Designing a minibinder against a Carnobacterium DUF3958 protein

The target is a DUF3958 family protein from Carnobacterium, and the sequence used here may be just one domain of it.

Target sequence: MINKTVEEATYELRQITEQLDDNRRAFTEHYRKKDDVSVIFQEVTQSFHEDKEIWKEGEMRYKSDSIFDEVSSCQSKFWNQYEDDLDELEREHSDLYQKETDLMTEKKELLEKETTK

The site is almost entirely helical. It mixes hydrophobic side chains with charged ones and includes a loop that carries a tryptophan. The binder has 64 residues and meets this surface with two helices.

Starting binder: MPLPDLTEDELEEEFEIELGEELVITQFAYDLFTGNGAAELDATLRAYRRRRRRRLRAARRRRR

This is the structural model for those sequences.
């Protein structure tokens, strides 16, 4: 309400800056996961395409198609979860940015109050 | 010995193992990048790649 000092606001701003740095690192790691997983998924998908030329029909063709359906479903599930996690990181960033902006305004007002007295 | 010893039945068996490895690799890719089981994923990927290269080489010789 009214008792926050410039020193307290400064400390809170340092904490929010640290949290924004953590959030930035989480984005970087999240994009790294995307790149690494994409390489693996592409390798697996290419293998299934090549196998169509070897096993064109019969039991092995059927087994390959059945597994590929499961693989494709898992890949889709991964990307859905990836997008949900990315959305959470973006929401966290927006919340931290708003808190930083509010605290900067509060600190400015506290500094003006101190210098006018 | 001029050729690998993989029979047609052995080629099919290797392929079935590969299909299982591909599914496991796919299922754990996301969770393993959180630090859990990365060594097991890496080992499985290496075994899968080695197995597949051997099978594809042997399959080419049989087709020709």
């Amino acid at each position: 309400m009214i008792n926050k000092t410039v020193e307290e606001a400064t400390y809170e701003l340092r904490q929010i800056t640290e949290q924004l740095d953590d959030n930035r690192r989480a984005f970087t790691e999240h994009y790294r996961k995307k790149d690494d997983v994409s390489v693996i998924f592409q390798e697996v998908t290419q293998s299934f395409h090549e196998d169509k030329e070897i096993w064109k029909e019969g039991e092995m063709r059927y087994k390959s198609d059945s597994i590929f359906d499961e693989v494709s479903s898992c890949q889709s599930k991964f990307w859905n979860q990836y997008e949900d996690d990315l959305d959470e990181l973006e929401r966290e960033h927006s919340d931290l940015y708003q808190k930083e902006t509010d605290l900067m305004t509060e600190k400015k007002e506290l500094l003006e109050k101190e210098t006018t007295k | 010995m001029p050729l690998p010893d993989l029979t047609e039945d052995e080629l099919e068996e290797e392929f079935e193992i590969e299909l299982g490895e591909e599914l496991v690799i796919t299922q754990f890719a996301y969770d393993l990048f959180t630090g859990n089981g990365a060594a097991e994923l890496d080992a499985t990927l290496r075994a899968y790649r080695r197995r597949r290269r051997r099978r594809l080489r042997a399959a080419r010789r049989r087709r020709r």

All structures and binding outcomes here are computed, and none is measured. Each candidate is made from the current lead, the best design so far, and compared with it.

The first candidate mutates binder arginine 49 to tyrosine, which appears to impair predicted binding. Arg49, on the second helix, forms a salt bridge with the target's Glu43. Tyrosine rests against that glutamate and hydrogen-bonds to it, but a neutral hydroxyl is probably a poor substitute for a positive charge.

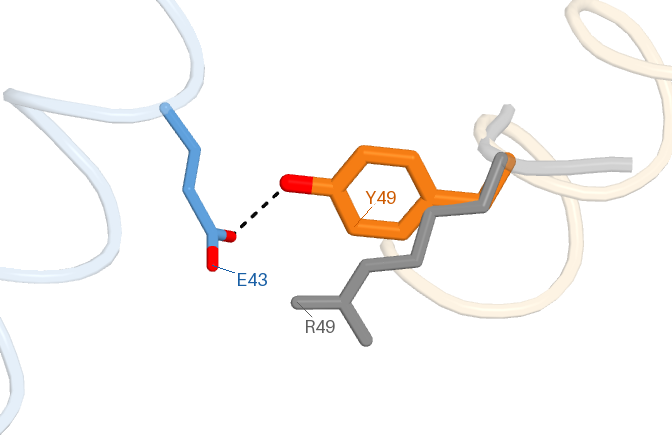
Binder arginine 49 to tyrosine beside target Glu43, with the old side chain in gray, the new one in orange and the target in blue. These views use one predicted model apiece and draw its polar contacts as dashes; the text follows the consensus of the predictions, so the two can differ.

Next come glutamate 12 to aspartate, glutamate 22 to proline and threonine 34 to isoleucine, all on the binder's first helix. Together they sharply decrease predicted affinity, and no reliable complex emerges. In the lead, Glu12 lies against target Trp55 and Met60, Glu22 lies against target Val44 and Phe48, and Thr34 grazes target Lys33. A helix-disrupting proline is a natural suspect, but the effects cannot be separated.

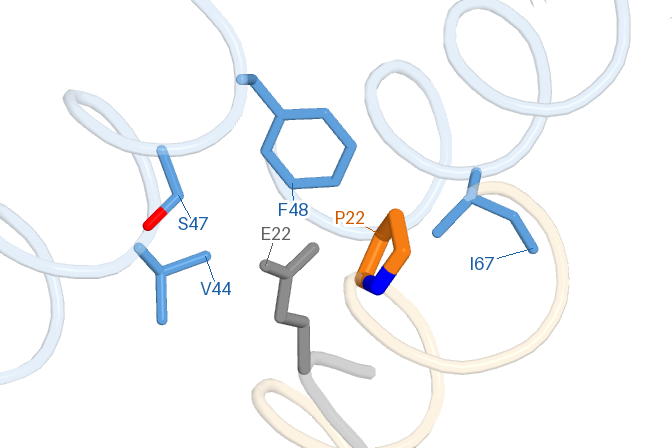
Binder glutamate 22 to proline, overlaid on the earlier pose, with target Val44, Ser47, Phe48 and Ile67.

Changing binder alanine 29 to asparagine gives a candidate predicted to fall far behind the current lead. Ala29 sits against the target's Val37, and with asparagine the binder has no convincing placement. A larger, polar side chain likely fits badly against this hydrophobic surface.

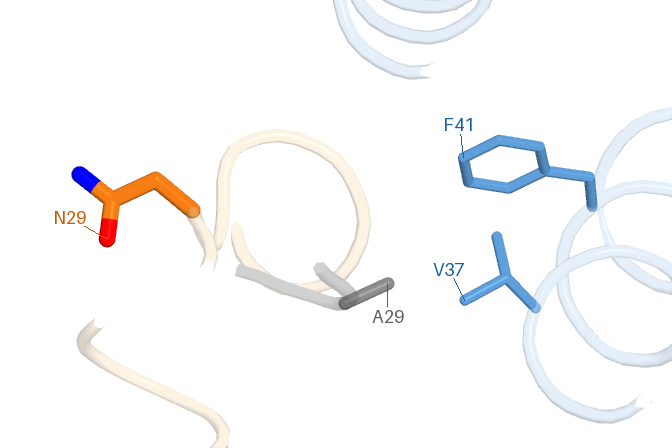
Binder alanine 29 to asparagine, overlaid on the earlier pose, with target Val37 and Phe41.

Mutating binder leucine 23, arginine 49 and arginine 52 all to tyrosine appears to impair predicted binding severely, leaving the arrangement of the chains uncertain. Leu23 normally touches target Glu70 and Val71. Arg49 pairs with target Glu43, while Arg52 hydrogen-bonds to target Ser47 and forms salt bridges with Glu50 and Asp51. Stripping positive charge from beside this acidic patch plausibly hurts, though the extra bulk at position 23 could too.

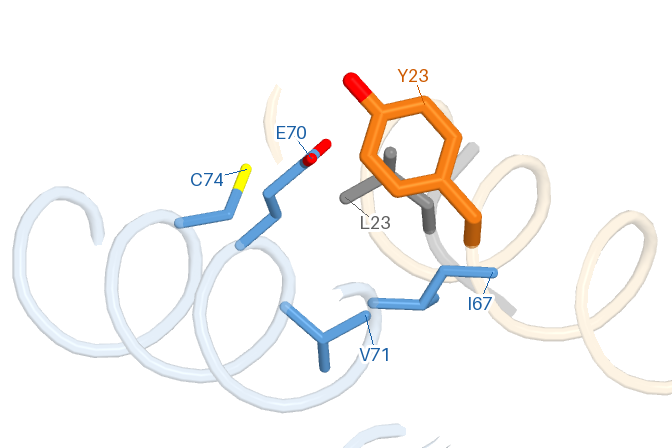
Binder leucine 23 to tyrosine, with target Ile67, Glu70, Val71 and Cys74.

Within the binder, the leucine 19 to asparagine change greatly decreases expected affinity. Leu19 nestles among the target's Phe48, Lys63, Ser64 and Ile67, whereas the mutant cannot be placed with confidence. Asparagine is close to leucine in size, so polarity is the likely problem: burying an amide is costly unless it finds hydrogen-bond partners.

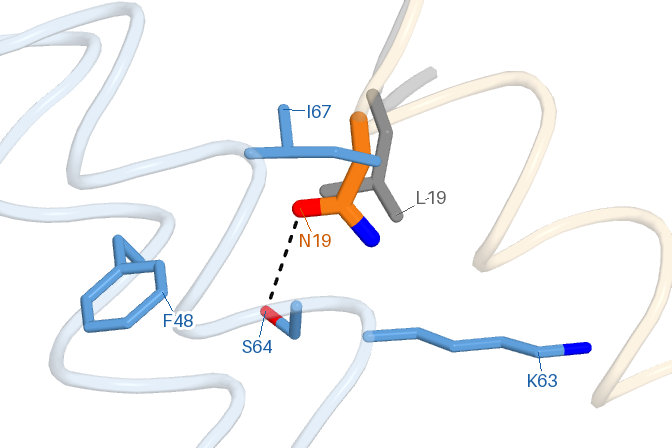
Binder leucine 19 to asparagine, with target Phe48, Lys63, Ser64 and Ile67.

A candidate with binder glutamate 22 to isoleucine underperforms the current lead in the prediction. Glu22 sits near the like charge of target Asp51, but it also lies against target Val44 and Phe48. Isoleucine removes the charge and keeps only Phe48, while binder Leu23 loses target Val71. Despite some gains farther along the helix, the shorter, branched side chain may fit less well.

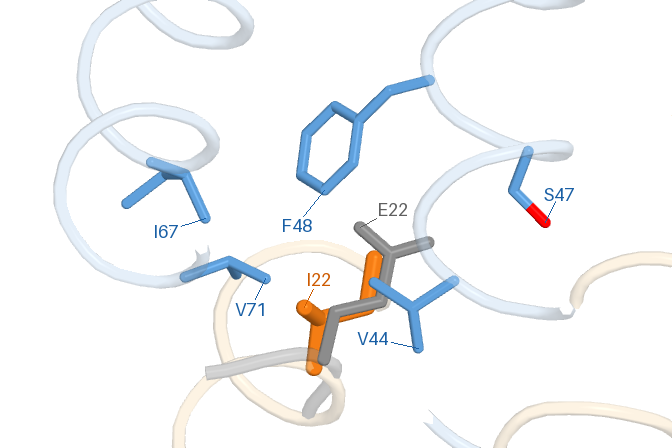
Binder glutamate 22 to isoleucine, with target Val44, Ser47, Phe48, Ile67 and Val71.

Binder arginine 49 to lysine appears to weaken predicted binding. The salt bridge to target Glu43 survives, although binder Phe33 loses touch with target Val37. The local contacts do not explain the drop, but with both tyrosine and lysine trailing, arginine's broad guanidinium group may matter as well as its charge.

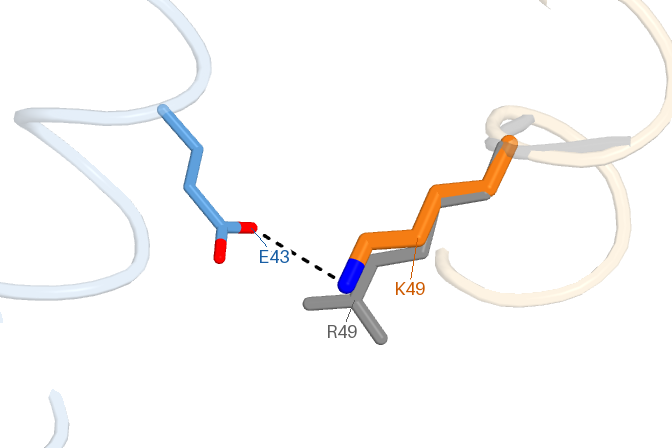
Binder arginine 49 to lysine, with target Glu43.

In the binder's first helix, isoleucine 25 to alanine greatly lowers predicted affinity, and the complex becomes poorly defined. Ile25 only brushes the target's Ile40, which hardly accounts for so large an effect. It may shield the interface or support the binder's own fold.

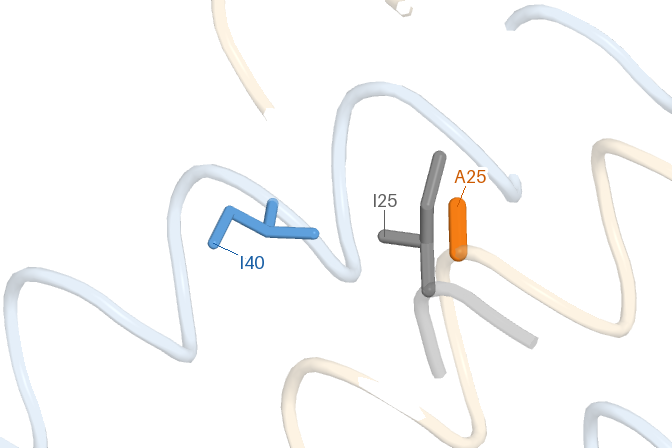
Binder isoleucine 25 to alanine, with target Ile40.

The binder mutations glutamate 12 to isoleucine, phenylalanine 33 to leucine and arginine 52 to asparagine together rank far below the current lead, with no dependable binding mode predicted. They disturb widely separated regions: Glu12 by target Trp55 and Met60, Phe33 by target Lys33, Asp36 and Val37, and Arg52 by target Ser47, Glu50 and Asp51. Losing the ring or the salt bridges could be costly, but no single mutation can be blamed.

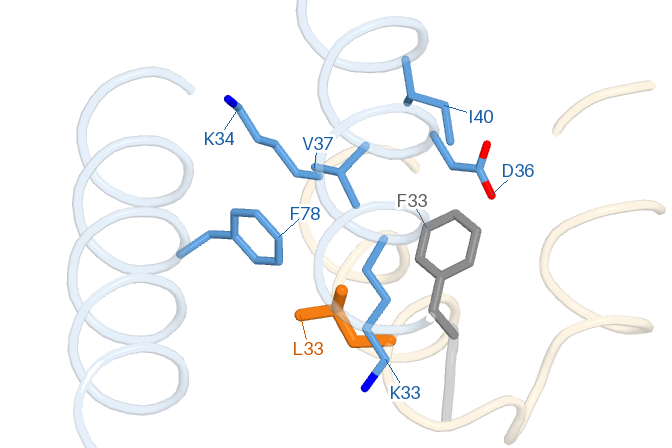
Binder phenylalanine 33 to leucine, overlaid on the earlier pose, with target Lys33, Asp36, Val37 and Phe78.

Binder threonine 34 to glutamine appears to improve predicted binding. Threonine grazes target Lys33, and glutamine merely grazes target Gln81. The clearer differences lie elsewhere: binder Phe33 trades target Val37 for His30 and Tyr82, and binder Leu45 reaches target Ile40. The benefit may be indirect, perhaps because glutamine suits a helix better than threonine does. This candidate becomes the lead.

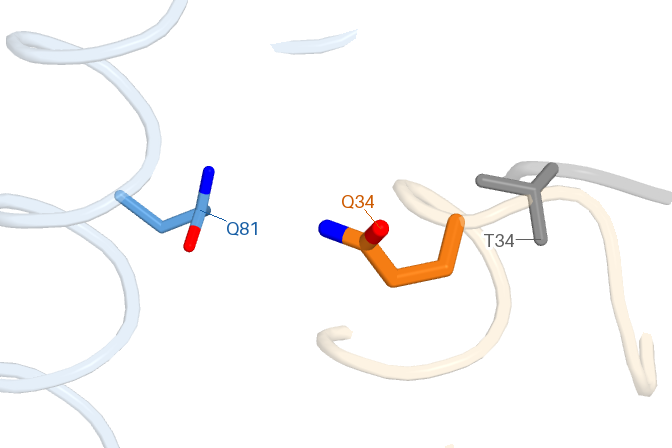
Binder threonine 34 to glutamine, with the old binder overlaid on the new pose, beside target Gln81.

The binder's phenylalanine 15 to methionine change decreases expected affinity. Phe15 lies among target Asp51, Trp55, Met60 and Ser64, and methionine keeps all but Ser64. Binder Thr26 and Ala29 pick up contacts, yet in this setting a flexible chain seems to fill the space less well than the ring.

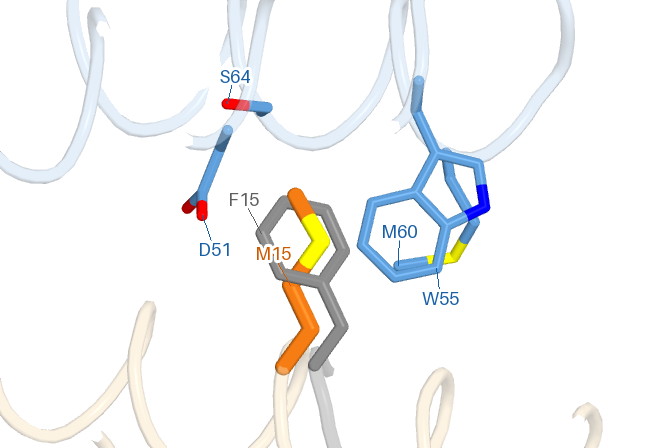
Binder phenylalanine 15 to methionine, with target Asp51, Trp55, Met60 and Ser64.

At the same position, phenylalanine 15 to serine is also predicted to underperform the current lead. Serine exchanges the ring's packing for a hydrogen bond to target Trp55. Binder Glu18 and Glu22 gain hydrogen bonds to target Ser47, while binder Leu23 loses target Val71. With these neighbors, the new polar contacts apparently fail to repay the lost packing.

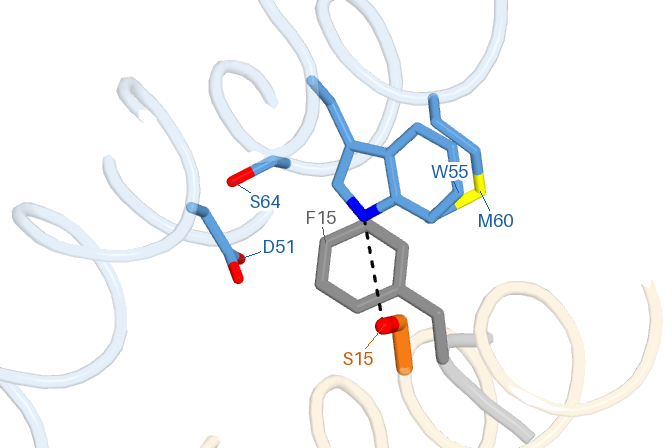
Binder phenylalanine 15 to serine, with target Asp51, Trp55, Met60 and Ser64.

Binder phenylalanine 33 to tyrosine appears to have little effect on predicted binding. The ring stays against target His30, Lys33, Phe78 and Tyr82, and the residue adds hydrogen bonds to target Asp85 and, through backbone, Lys33. These may only offset the cost of pulling a hydroxyl out of water. The lead keeps phenylalanine.

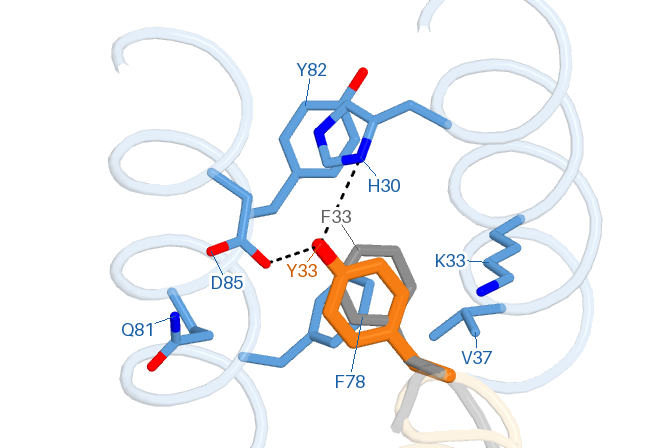
Binder phenylalanine 33 to tyrosine, with target His30, Lys33, Phe78, Tyr82 and Asp85.

On the binder's second helix, the arginine 55 to phenylalanine change increases predicted affinity. Arg55 forms a salt bridge with target Asp51 and touches target Trp55. Phenylalanine gives up the bridge but covers both Ile54 and Trp55 on the target, and binder Leu11 now meets that tryptophan too. Covering this hydrophobic patch seems worth more than the ion pair, perhaps because binder Arg52 still pairs with Asp51. The mutation is carried forward.

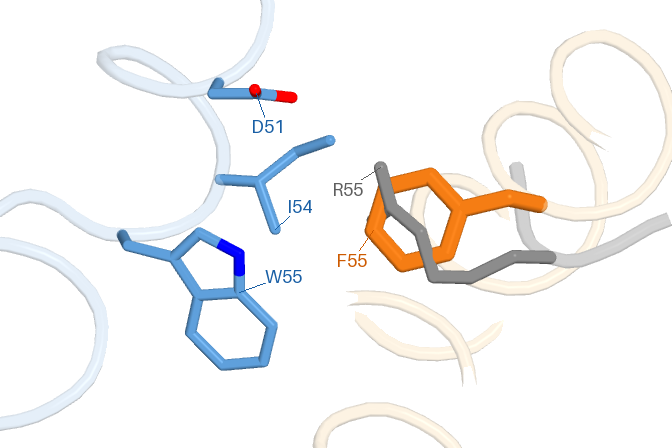
Binder arginine 55 to phenylalanine, with target Asp51, Ile54 and Trp55.

A candidate with binder leucine 32 to tyrosine outperforms the current lead in the prediction. Leu32 has no consistent contact with the target. Tyrosine reaches target Lys33, Asp36 and Val37 and hydrogen-bonds to Asp36, while binder Phe33 shifts from Asp36 toward target His30, Lys34 and Phe78. A ring with a polar tip probably suits this partly hydrophobic, partly charged surface. Tyr32 joins the lead.

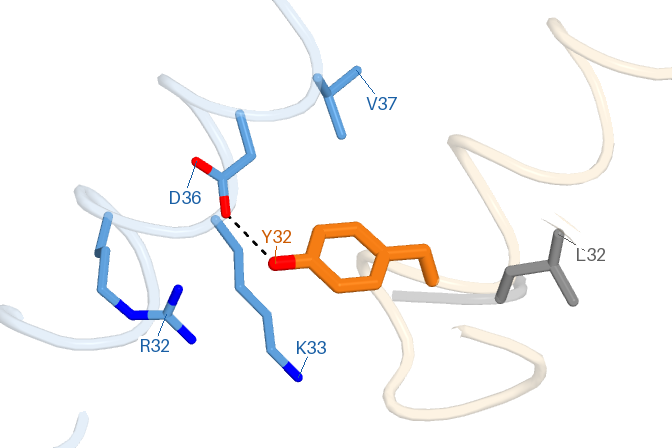
Binder leucine 32 to tyrosine, with target Arg32, Lys33, Asp36 and Val37.

Binder alanine 59 to methionine appears to leave predicted binding about the same. Both side chains touch target Ile54, so the extra length finds no new partner, and binder Leu11 slips off target Trp55. Alanine seems sufficient and stays.

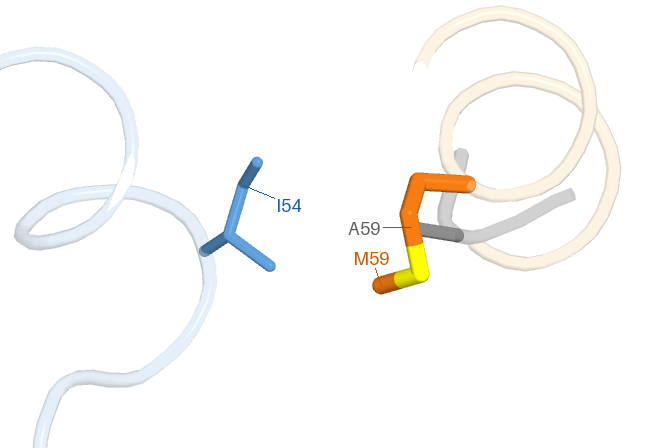
Binder alanine 59 to methionine, with target Ile54.

Near the binder's C-terminus, arginine 63 to methionine does not appreciably alter expected affinity. Arginine hydrogen-bonds to the backbone of target Ile54, which methionine only skims, and binder Arg52 regains a hydrogen bond to target Ser47. This peripheral position probably contributes little, and the lead is unchanged.

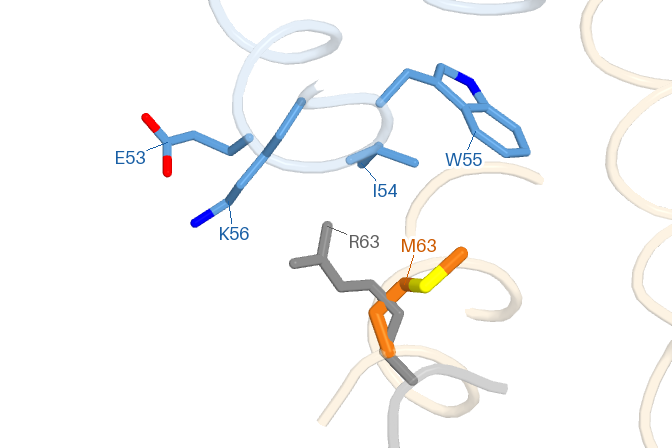
Binder arginine 63 to methionine, with target Glu53, Ile54, Trp55 and Lys56.

The binder mutations phenylalanine 15 to serine, leucine 19 to isoleucine and glutamate 22 to glutamine together are predicted to outperform the current lead. Ser15 touches and hydrogen-bonds to target Trp55, giving up the ring's other contacts. Ile19 retains target Ser64 and Ile67 but leaves Phe48 and Lys63. Gln22 lies against target Val44 and Ser47 and replaces the like-charge encounter with Asp51 by a hydrogen bond. Binder Thr26 and Tyr30 also reach target Cys74.

The glutamine is an appealing explanation, but the credit belongs to the set. Ser15 alone did worse in an earlier lead, so either its new surroundings suit it or the other mutations outweigh its cost. All three are kept.

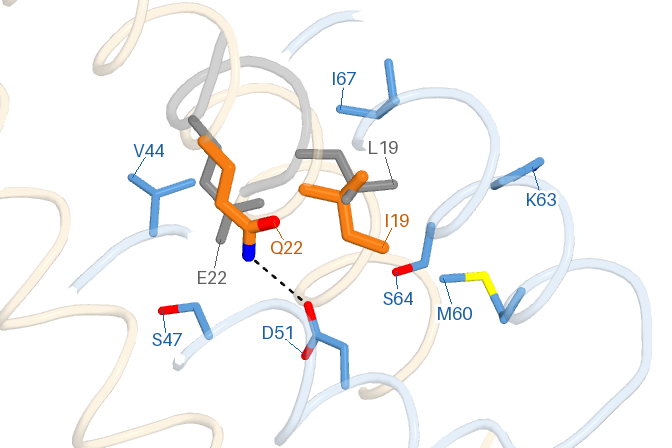
Binder glutamate 22 to glutamine and leucine 19 to isoleucine, with target Val44, Ser47, Asp51, Ser64 and Ile67.

That candidate is the best overall. It differs from the start at Ser15, Ile19, Gln22, Tyr32, Gln34 and Phe55, has a confidently modelled interface, and is predicted to bind far better.

Final binder: MPLPDLTEDELEEESEIEIGEQLVITQFAYDYFQGNGAAELDATLRAYRRRRRRFLRAARRRRR

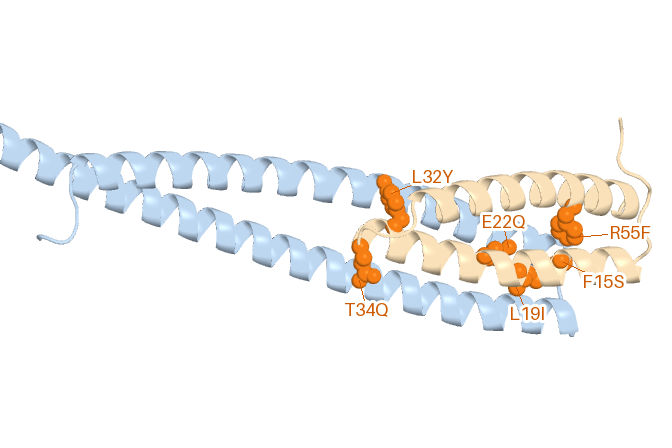
The final complex, with the target in pale blue, the binder in pale orange and side chains that differ from the start as orange spheres.

For this target, the predictions favor a first helix with a hydrophobic residue at 19 against target Ile67, isoleucine at 25 and a small alanine at 29 against target Val37. Binder Leu23, Thr26 and Tyr30 continue the packing along target Val71, Cys74 and Phe78. Aromatic rings suit binder positions 32 and 33, with Tyr32 bonding to target Asp36, and glutamine is preferred to threonine at 34. Binder Ser15 and Gln22 offer hydrogen bonds to target Trp55 and Asp51, but are supported only as a set with Ile19.

On the second helix, the predictions favor arginine at 49 facing target Glu43 and phenylalanine at 55 over target Ile54. Binder Arg52 pairs with target Glu50 and Asp51 and looks worth keeping, though it is never changed alone. Methionine at 59 or 63 offers no expected gain. The choices they disfavor are asparagine at 19 or 29, alanine at 25, isoleucine at 22, lysine or tyrosine at 49, and methionine or serine at 15 as a lone change.